# Shaping a minibinder against UPF0250 protein H0U71_04335

The target was UPF0250 protein H0U71_04335 from Gammaproteobacteria.

Target sequence: MYEGNGIGFEFPCIFPIKVMGKNNVEFEIRILAIIRKHSPDLGEAAIKIRHSKAGTYMSITAMIPAKSKEQLDEIYQELTSEKLVLMVL

Starting minibinder sequence: MSPIEELYASFDKAFPDKSDEDSQKVLKVFEYILKIAKSGEGTEFQIAQAFDDAVFDLIADDGIEFSKEAKKFLREARLVLMNKAREKNQ

The two are predicted to dock like this:
Amino acid sequence: MYEGNGIGFEFPCIFPIKVMGKNNVEFEIRILAIIRKHSPDLGEAAIKIRHSKAGTYMSITAMIPAKSKEQLDEIYQELTSEKLVLMVL
Amino acid sequence: MSPIEELYASFDKAFPDKSDEDSQKVLKVFEYILKIAKSGEGTEFQIAQAFDDAVFDLIADDGIEFSKEAKKFLREARLVLMNKAREKNQ
Repeated sequence: MYEGNGIGFEFPCIFPIKVMGKNNVEFEIRILAIIRKHSPDLGEAAIKIRHSKAGTYMSITAMIPAKSKEQLDEIYQELTSEKLVLMVL
Repeated sequence: MSPIEELYASFDKAFPDKSDEDSQKVLKVFEYILKIAKSGEGTEFQIAQAFDDAVFDLIADDGIEFSKEAKKFLREARLVLMNKAREKNQ
């Protein structure tokens, strides 16, 4: 059973994952590759990028069309083990 | 219970020593979203969005480094806010 750890009790749903790191192409390419590996149906409109005030850092928000808790857990596990990631929400 | 009150209850349980550096860093996130909630302008969705923005701004602009334990708590707190926003819309 999906616990009350998130956005409700039902899948499928749209689940936003936010990933933070340095503002460089390596970070962006790596993170998007991880996300699309687990959510290959993710379109460009589901991705939003925000930059820090000085431009040194960026965040990538992906609106995941999540089919299960297991899919989300796999994404989070890979993102949190990535050295380039400063924070994942 | 309001989303903010629920977060404080979870925070008190997770960080019993309020003088701890991790406790103080997490409180900075709550201070940002509390201003929006008290202004009366924040819907549940706007508060959840402000949470995400506050975490990023503190890391990126203020140089805050969250411990592994604090990161885990913040992700769990985010889920509480998102769930409350969904309940309001359903």

All structures and effects on binding described here were computational predictions, not measurements.

## Along binder helices 3 and 4

The first variant was p.Asn83Glu, in binder helix 4, where the asparagine only grazed target Ile7 and Gly8. Here the replacement kept predicted binding about steady, and the starting design remained the running best. The glutamate settled against target Ile7, a contact that apparently added little.

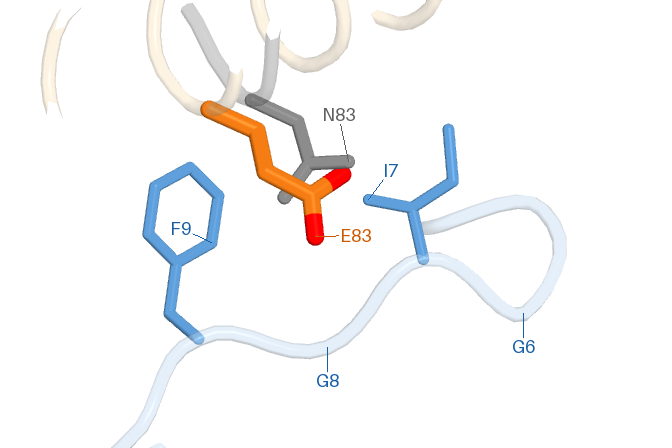
Close-up of p.Asn83Glu near target Ile7, Gly8 and Phe9, with the old side chain gray, the new one orange and target residues blue. The close-ups each come from a single predicted structure, whose polar contacts are dashed; the text follows the consensus of the predictions, so the two can differ.

In p.Val55Thr + p.Asn83Gln, the same asparagine changed along with helix 3 Val55, which rested on target Met20, Met87 and Leu89. For this pair, modelled binding held, and neither replacement was kept. Thr55 lost target Met87, while Gln83 hydrogen-bonded to the backbone of target Gly8 and met Phe9. A loss and a gain may have cancelled, or both may have been minor.

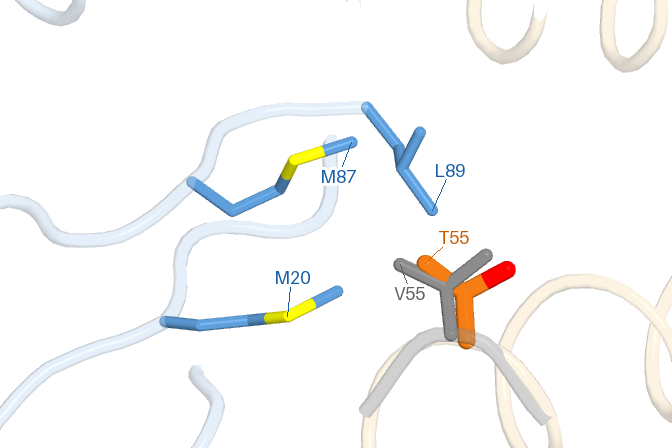
The p.Val55Thr site with target Met20, Met87 and Leu89.

Next, p.Asp57Asn neutralized a helix 3 aspartate that formed a salt bridge with target Arg50. Bearing this replacement, the binder was predicted to bind with much the same strength, so the running best stood. Asn57 only brushed the arginine, and a few contacts shifted elsewhere. That salt bridge seemed dispensable.

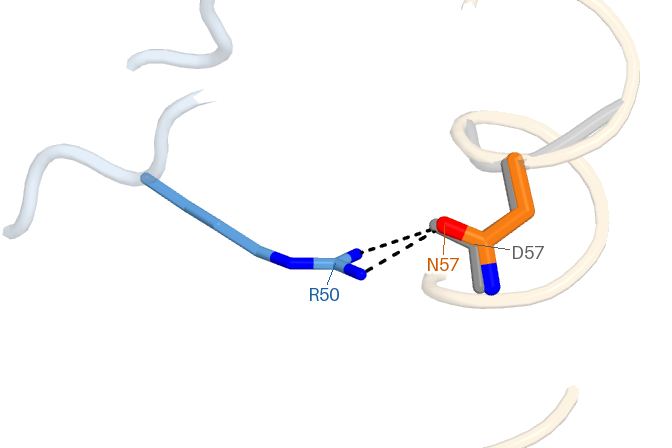
The p.Asp57Asn site beside target Arg50.

In helix 4, p.Arg78Leu replaced an arginine that hydrogen-bonded to the backbone of target Pro16 and Leu89 and lay against the latter. Here the replacement lowered predicted binding and was dropped. Leucine still touched target Leu89, but its side chain cannot donate hydrogen bonds, which was the likely cost.

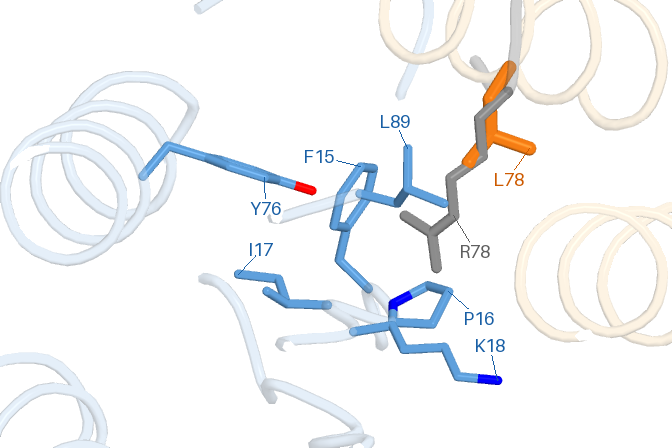
The p.Arg78Leu site with target Pro16, Lys18 and Leu89.

Back in helix 3, p.Asp53Arg reversed the charge of a residue salt-bridged to target Lys18 and Arg50. As for the computed consequence, binding held, leaving the running best unchanged. Arg53 found no stable partner on the target. Exposed ion pairs often gain little over their interactions with water, which may explain the tolerance.

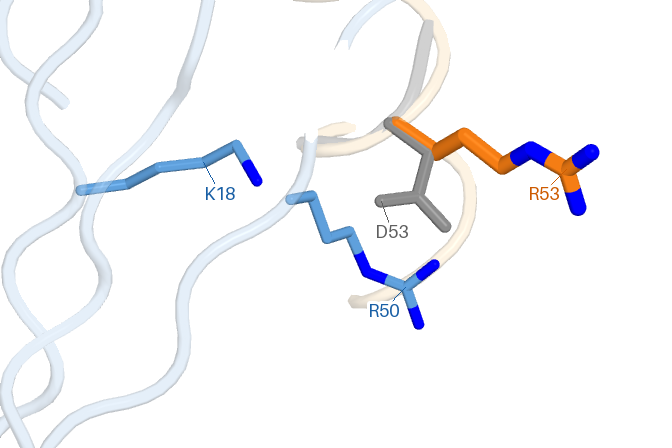
The p.Asp53Arg site with target Lys18 and Arg50.

## Helix 1, behind the contact surface

Another charge reversal, p.Glu6Lys, altered a helix 1 glutamate that had no lasting contact with the target. With this replacement, the binder was predicted to bind more strongly, and it became the running best. Lys6 made no lasting contact either. Elsewhere, binder Phe45 gained target Ile14 and Pro16, and binder Asp52 gained Leu89, while some other helix 3 contacts lapsed. The effect was presumably indirect, perhaps through overall charge or helix packing; the contacts did not settle it.

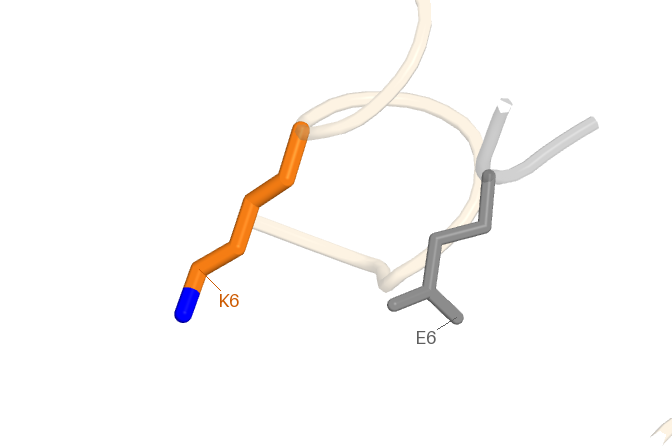
The p.Glu6Lys site, with the old binder laid onto the new pose and no target residue near enough to draw.

## Helix 4 and the target's strands and N-terminal loop

With Lys6 carried forward, p.Arg78Tyr revisited the arginine, now lying against target Pro16 and Leu89 and hydrogen-bonded to the Pro16 backbone. Here predicted binding fell sharply, and the variant was discarded. Tyr78 retained only target Leu89, and binder Phe45 lost its new contacts. The rigid ring probably could not place a donor where the flexible arginine had.

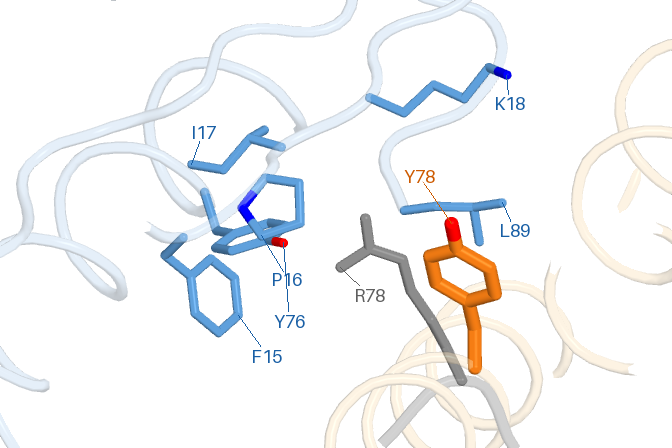
The p.Arg78Tyr site with target Pro16, Lys18 and Leu89.

The variant p.Lys71Leu changed a lysine that leaned on target Met87 and hydrogen-bonded to the backbone of Leu86. Modelled binding worsened greatly, so the lysine stayed. Leu71 preserved the methionine contact but lost the hydrogen bond, and binder Phe45 again left target Ile14 and Pro16. As at binder position 78, nonpolar contact seemed a poor substitute for a bond to the backbone.

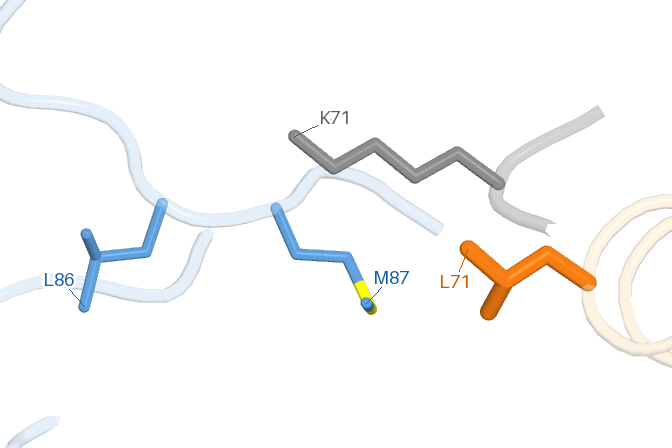
The p.Lys71Leu site with target Leu86 and Met87.

One residue along, p.Lys72Ile replaced a lysine resting on target Tyr2. Bearing isoleucine, the binder had about the same expected affinity, and the change was not retained. Ile72 made no persistent target contact, and hydrogen bonds from other binder residues to target Asn5 and Ile7 disappeared. These ties to the N-terminal loop appeared to matter little.

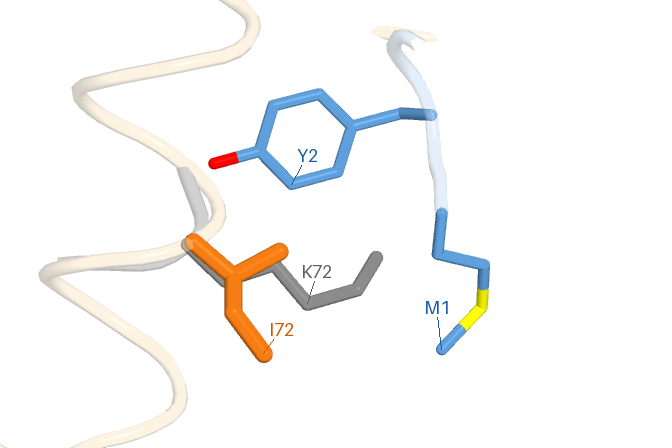
The p.Lys72Ile site with target Met1 and Tyr2.

In p.Ala70Gly + p.Glu76Leu, the alanine had no regular target partner, while the glutamate touched target Tyr2. Here the pair kept predicted binding roughly level and was not carried forward. Gly70 stayed out of contact and Leu76 merely skimmed target Ile7, consistent with peripheral roles. A new salt bridge between binder Asp61 and target Lys53 brought no evident net benefit.

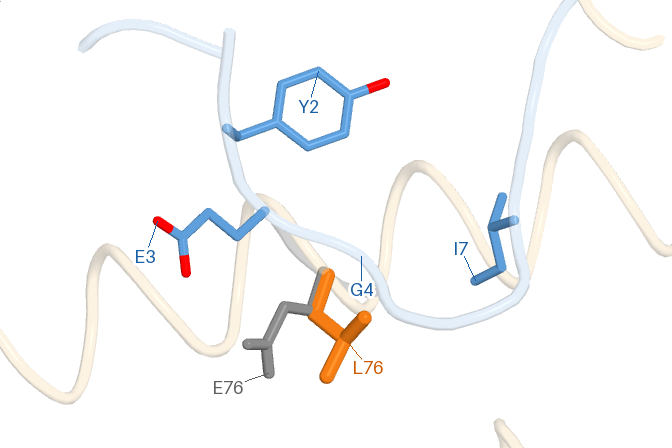
The p.Glu76Leu site with target Tyr2, Glu3, Gly4 and Ile7.

## Across the face of the target's strands

The variant p.Asp52Leu + p.Phe56Gly changed the middle of helix 3. Asp52 lay against target Lys18 and Leu89, while Phe56 nestled among target Met20, His51, Ser52, Tyr57, Met58 and Ser59. Computed binding worsened severely, and the pair was rejected. The binder could not be placed reliably, leaving no new contacts to interpret. Exchanging a broadly engaged ring for glycine, which also destabilizes helices, was a plausible cause, though Leu52 may have contributed.

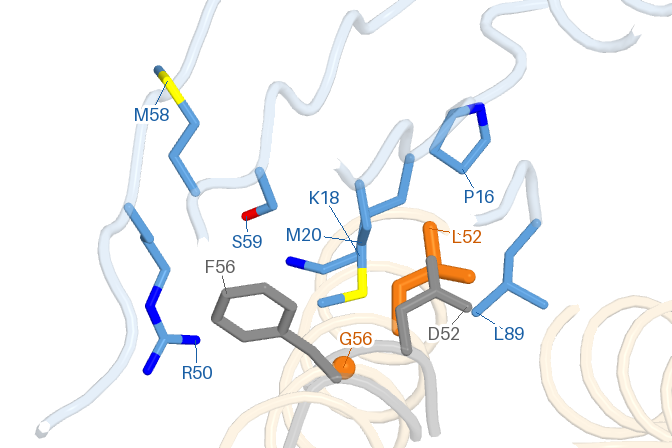
The p.Asp52Leu + p.Phe56Gly sites with target Lys18, Met20, Arg50, Met58, Ser59 and Leu89.

In p.Asp52Glu + p.Arg75Val, the same aspartate changed with helix 4 Arg75, which contacted target Tyr2, Tyr76 and Leu89 and hydrogen-bonded to Asn5. Bearing both replacements, the binder was predicted to bind far less strongly, and neither was kept. Glu52 retained the aspartate's partners, but Val75 made only glancing contacts, and binder Phe45 slipped off target Ile14 and Pro16. Valine's short reach and poor fit to helices may have been responsible, although the longer glutamate could not be excluded.

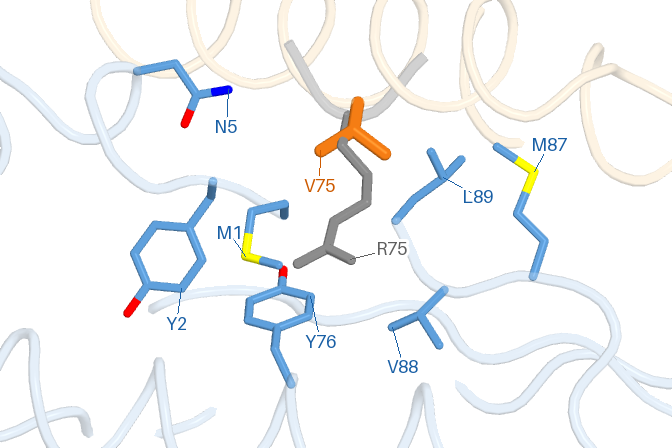
The p.Arg75Val site with target Tyr2, Asn5, Tyr76 and Leu89.

That arginine changed again in p.Phe45Arg + p.Arg75Gln, alongside the helix 3 phenylalanine that covered target Ile14, Pro16 and Met63. Here modelled binding stayed about steady, as did the running best. Arg45 still lay on target Ile14 and Met63, and Gln75 hydrogen-bonded to the backbone of target Val88. Arginine's aliphatic stem may have partly stood in for the ring, while glutamine offered an alternative attachment.

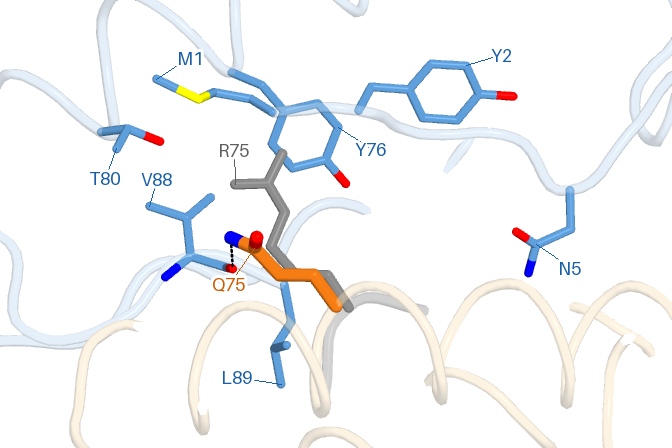
The p.Arg75Gln site with target Tyr2, Tyr76, Val88 and Leu89.

The pair p.Phe56Leu + p.Arg78Met altered both the ring seated beside target Met20 and the arginine bonded to target Pro16. The predicted result was much weaker binding, and the variant was set aside. The binder shifted on the target: Leu56 no longer reached target Met58 or Ser59, and Met78 touched target Lys18 instead of Pro16 and Leu89. Losing the backbone bond fitted the earlier Arg78 results, so the leucine's own share remained unclear.

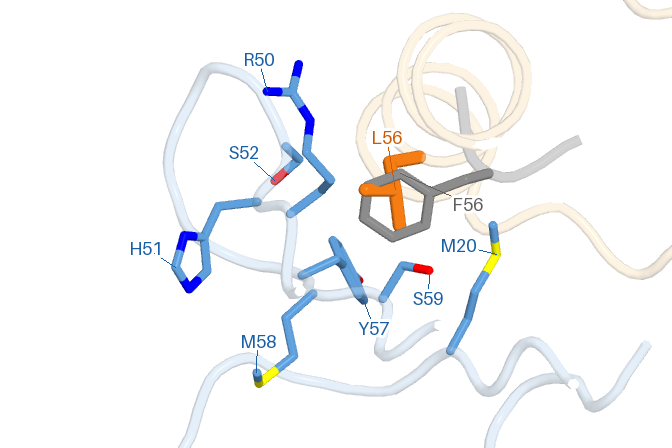
The p.Phe56Leu site with target Met20, His51, Tyr57, Met58 and Ser59.

## The flanks of the interface

In p.Phe45Tyr + p.Glu76Arg, the ring over target Ile14, Pro16 and Met63 gained a hydroxyl, and the glutamate beside target Tyr2 became basic. With these replacements, the binder was expected to bind less strongly, so both were dropped. Tyr45 had no stable target contact, although Arg76 hydrogen-bonded to the backbone of target Glu3 and Asn5. Those loop bonds may not have compensated for leaving the nonpolar patch, but neither replacement was tested alone.

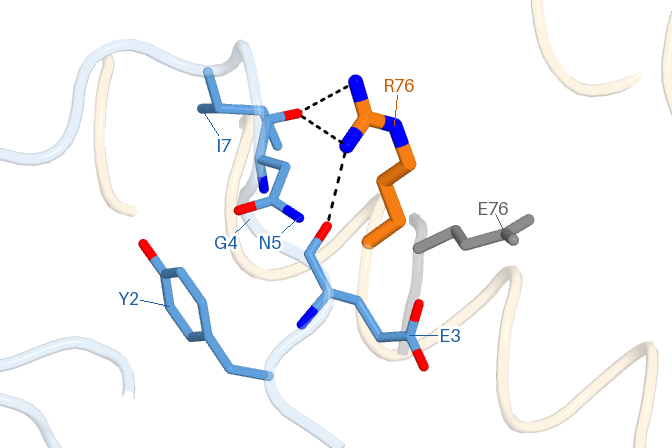
The p.Glu76Arg site with target Tyr2, Glu3, Asn5 and Ile7.

The variant p.Ile59Leu + p.Glu76Leu changed that glutamate together with helix 3 Ile59, which sat on target Met87. Here the pair raised predicted binding and became the running best. Leu59 reached target Leu86 as well as Met87, while Leu76 only grazed target Asn5. Binder Leu79 and Val80 also gained target Phe9 and Ile7, respectively. Better nonpolar packing by Leu59 was an attractive explanation, since Leu76 had brought no gain alongside Gly70, but no variant separated their effects.

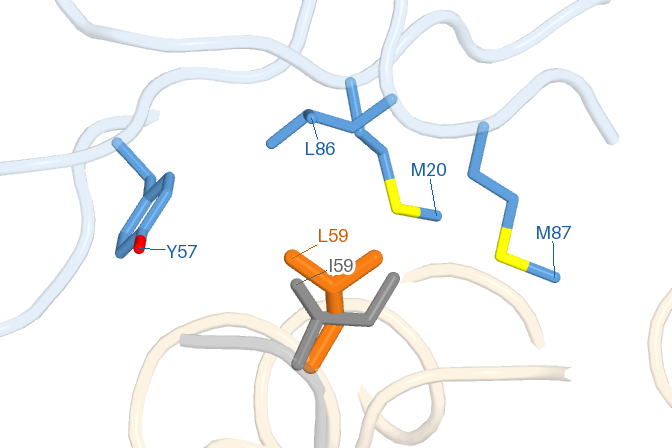
The p.Ile59Leu site with target Met20, Tyr57, Leu86 and Met87.

## The interface as a whole

The overall best design carried p.Glu6Lys + p.Ile59Leu + p.Glu76Leu. Its predicted binding was far better than that of the starting design, and its interface was modelled with confidence.

Final sequence: MSPIEKLYASFDKAFPDKSDEDSQKVLKVFEYILKIAKSGEGTEFQIAQAFDDAVFDLLADDGIEFSKEAKKFLRLARLVLMNKAREKNQ

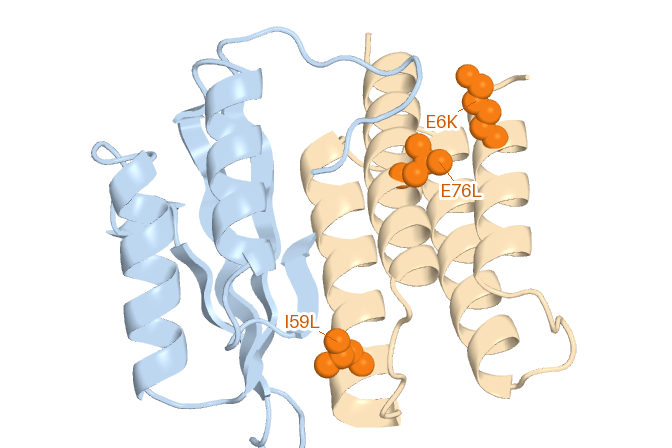
The final complex, with the target pale blue, the binder pale orange and side chains that differ from the start as orange spheres.

The predictions favored a binder that covered the nonpolar side chains of the target's strands and hydrogen-bonded to their backbone. The clearest requirements were long, basic donors: binder Lys71 for target Leu86, and binder Arg78 for target Pro16. Less directly, paired replacements supported phenylalanine at binder position 56, leucine at 59, a long polar side chain at 75, and a residue at 45 able to lie on target Ile14 and Met63. Lysine was also preferred to glutamate at binder position 6, away from the contact surface.

The salt bridges of binder Asp53 and Asp57 were individually dispensable in the starting design, and hydrogen bonds to the target's N-terminal loop offered no reliable gain. Above all, the predictions argued against trading binder Lys71 or Arg78 for hydrophobic or aromatic residues and, less certainly, against shrinking Phe56 or placing valine at 75 or tyrosine at 45.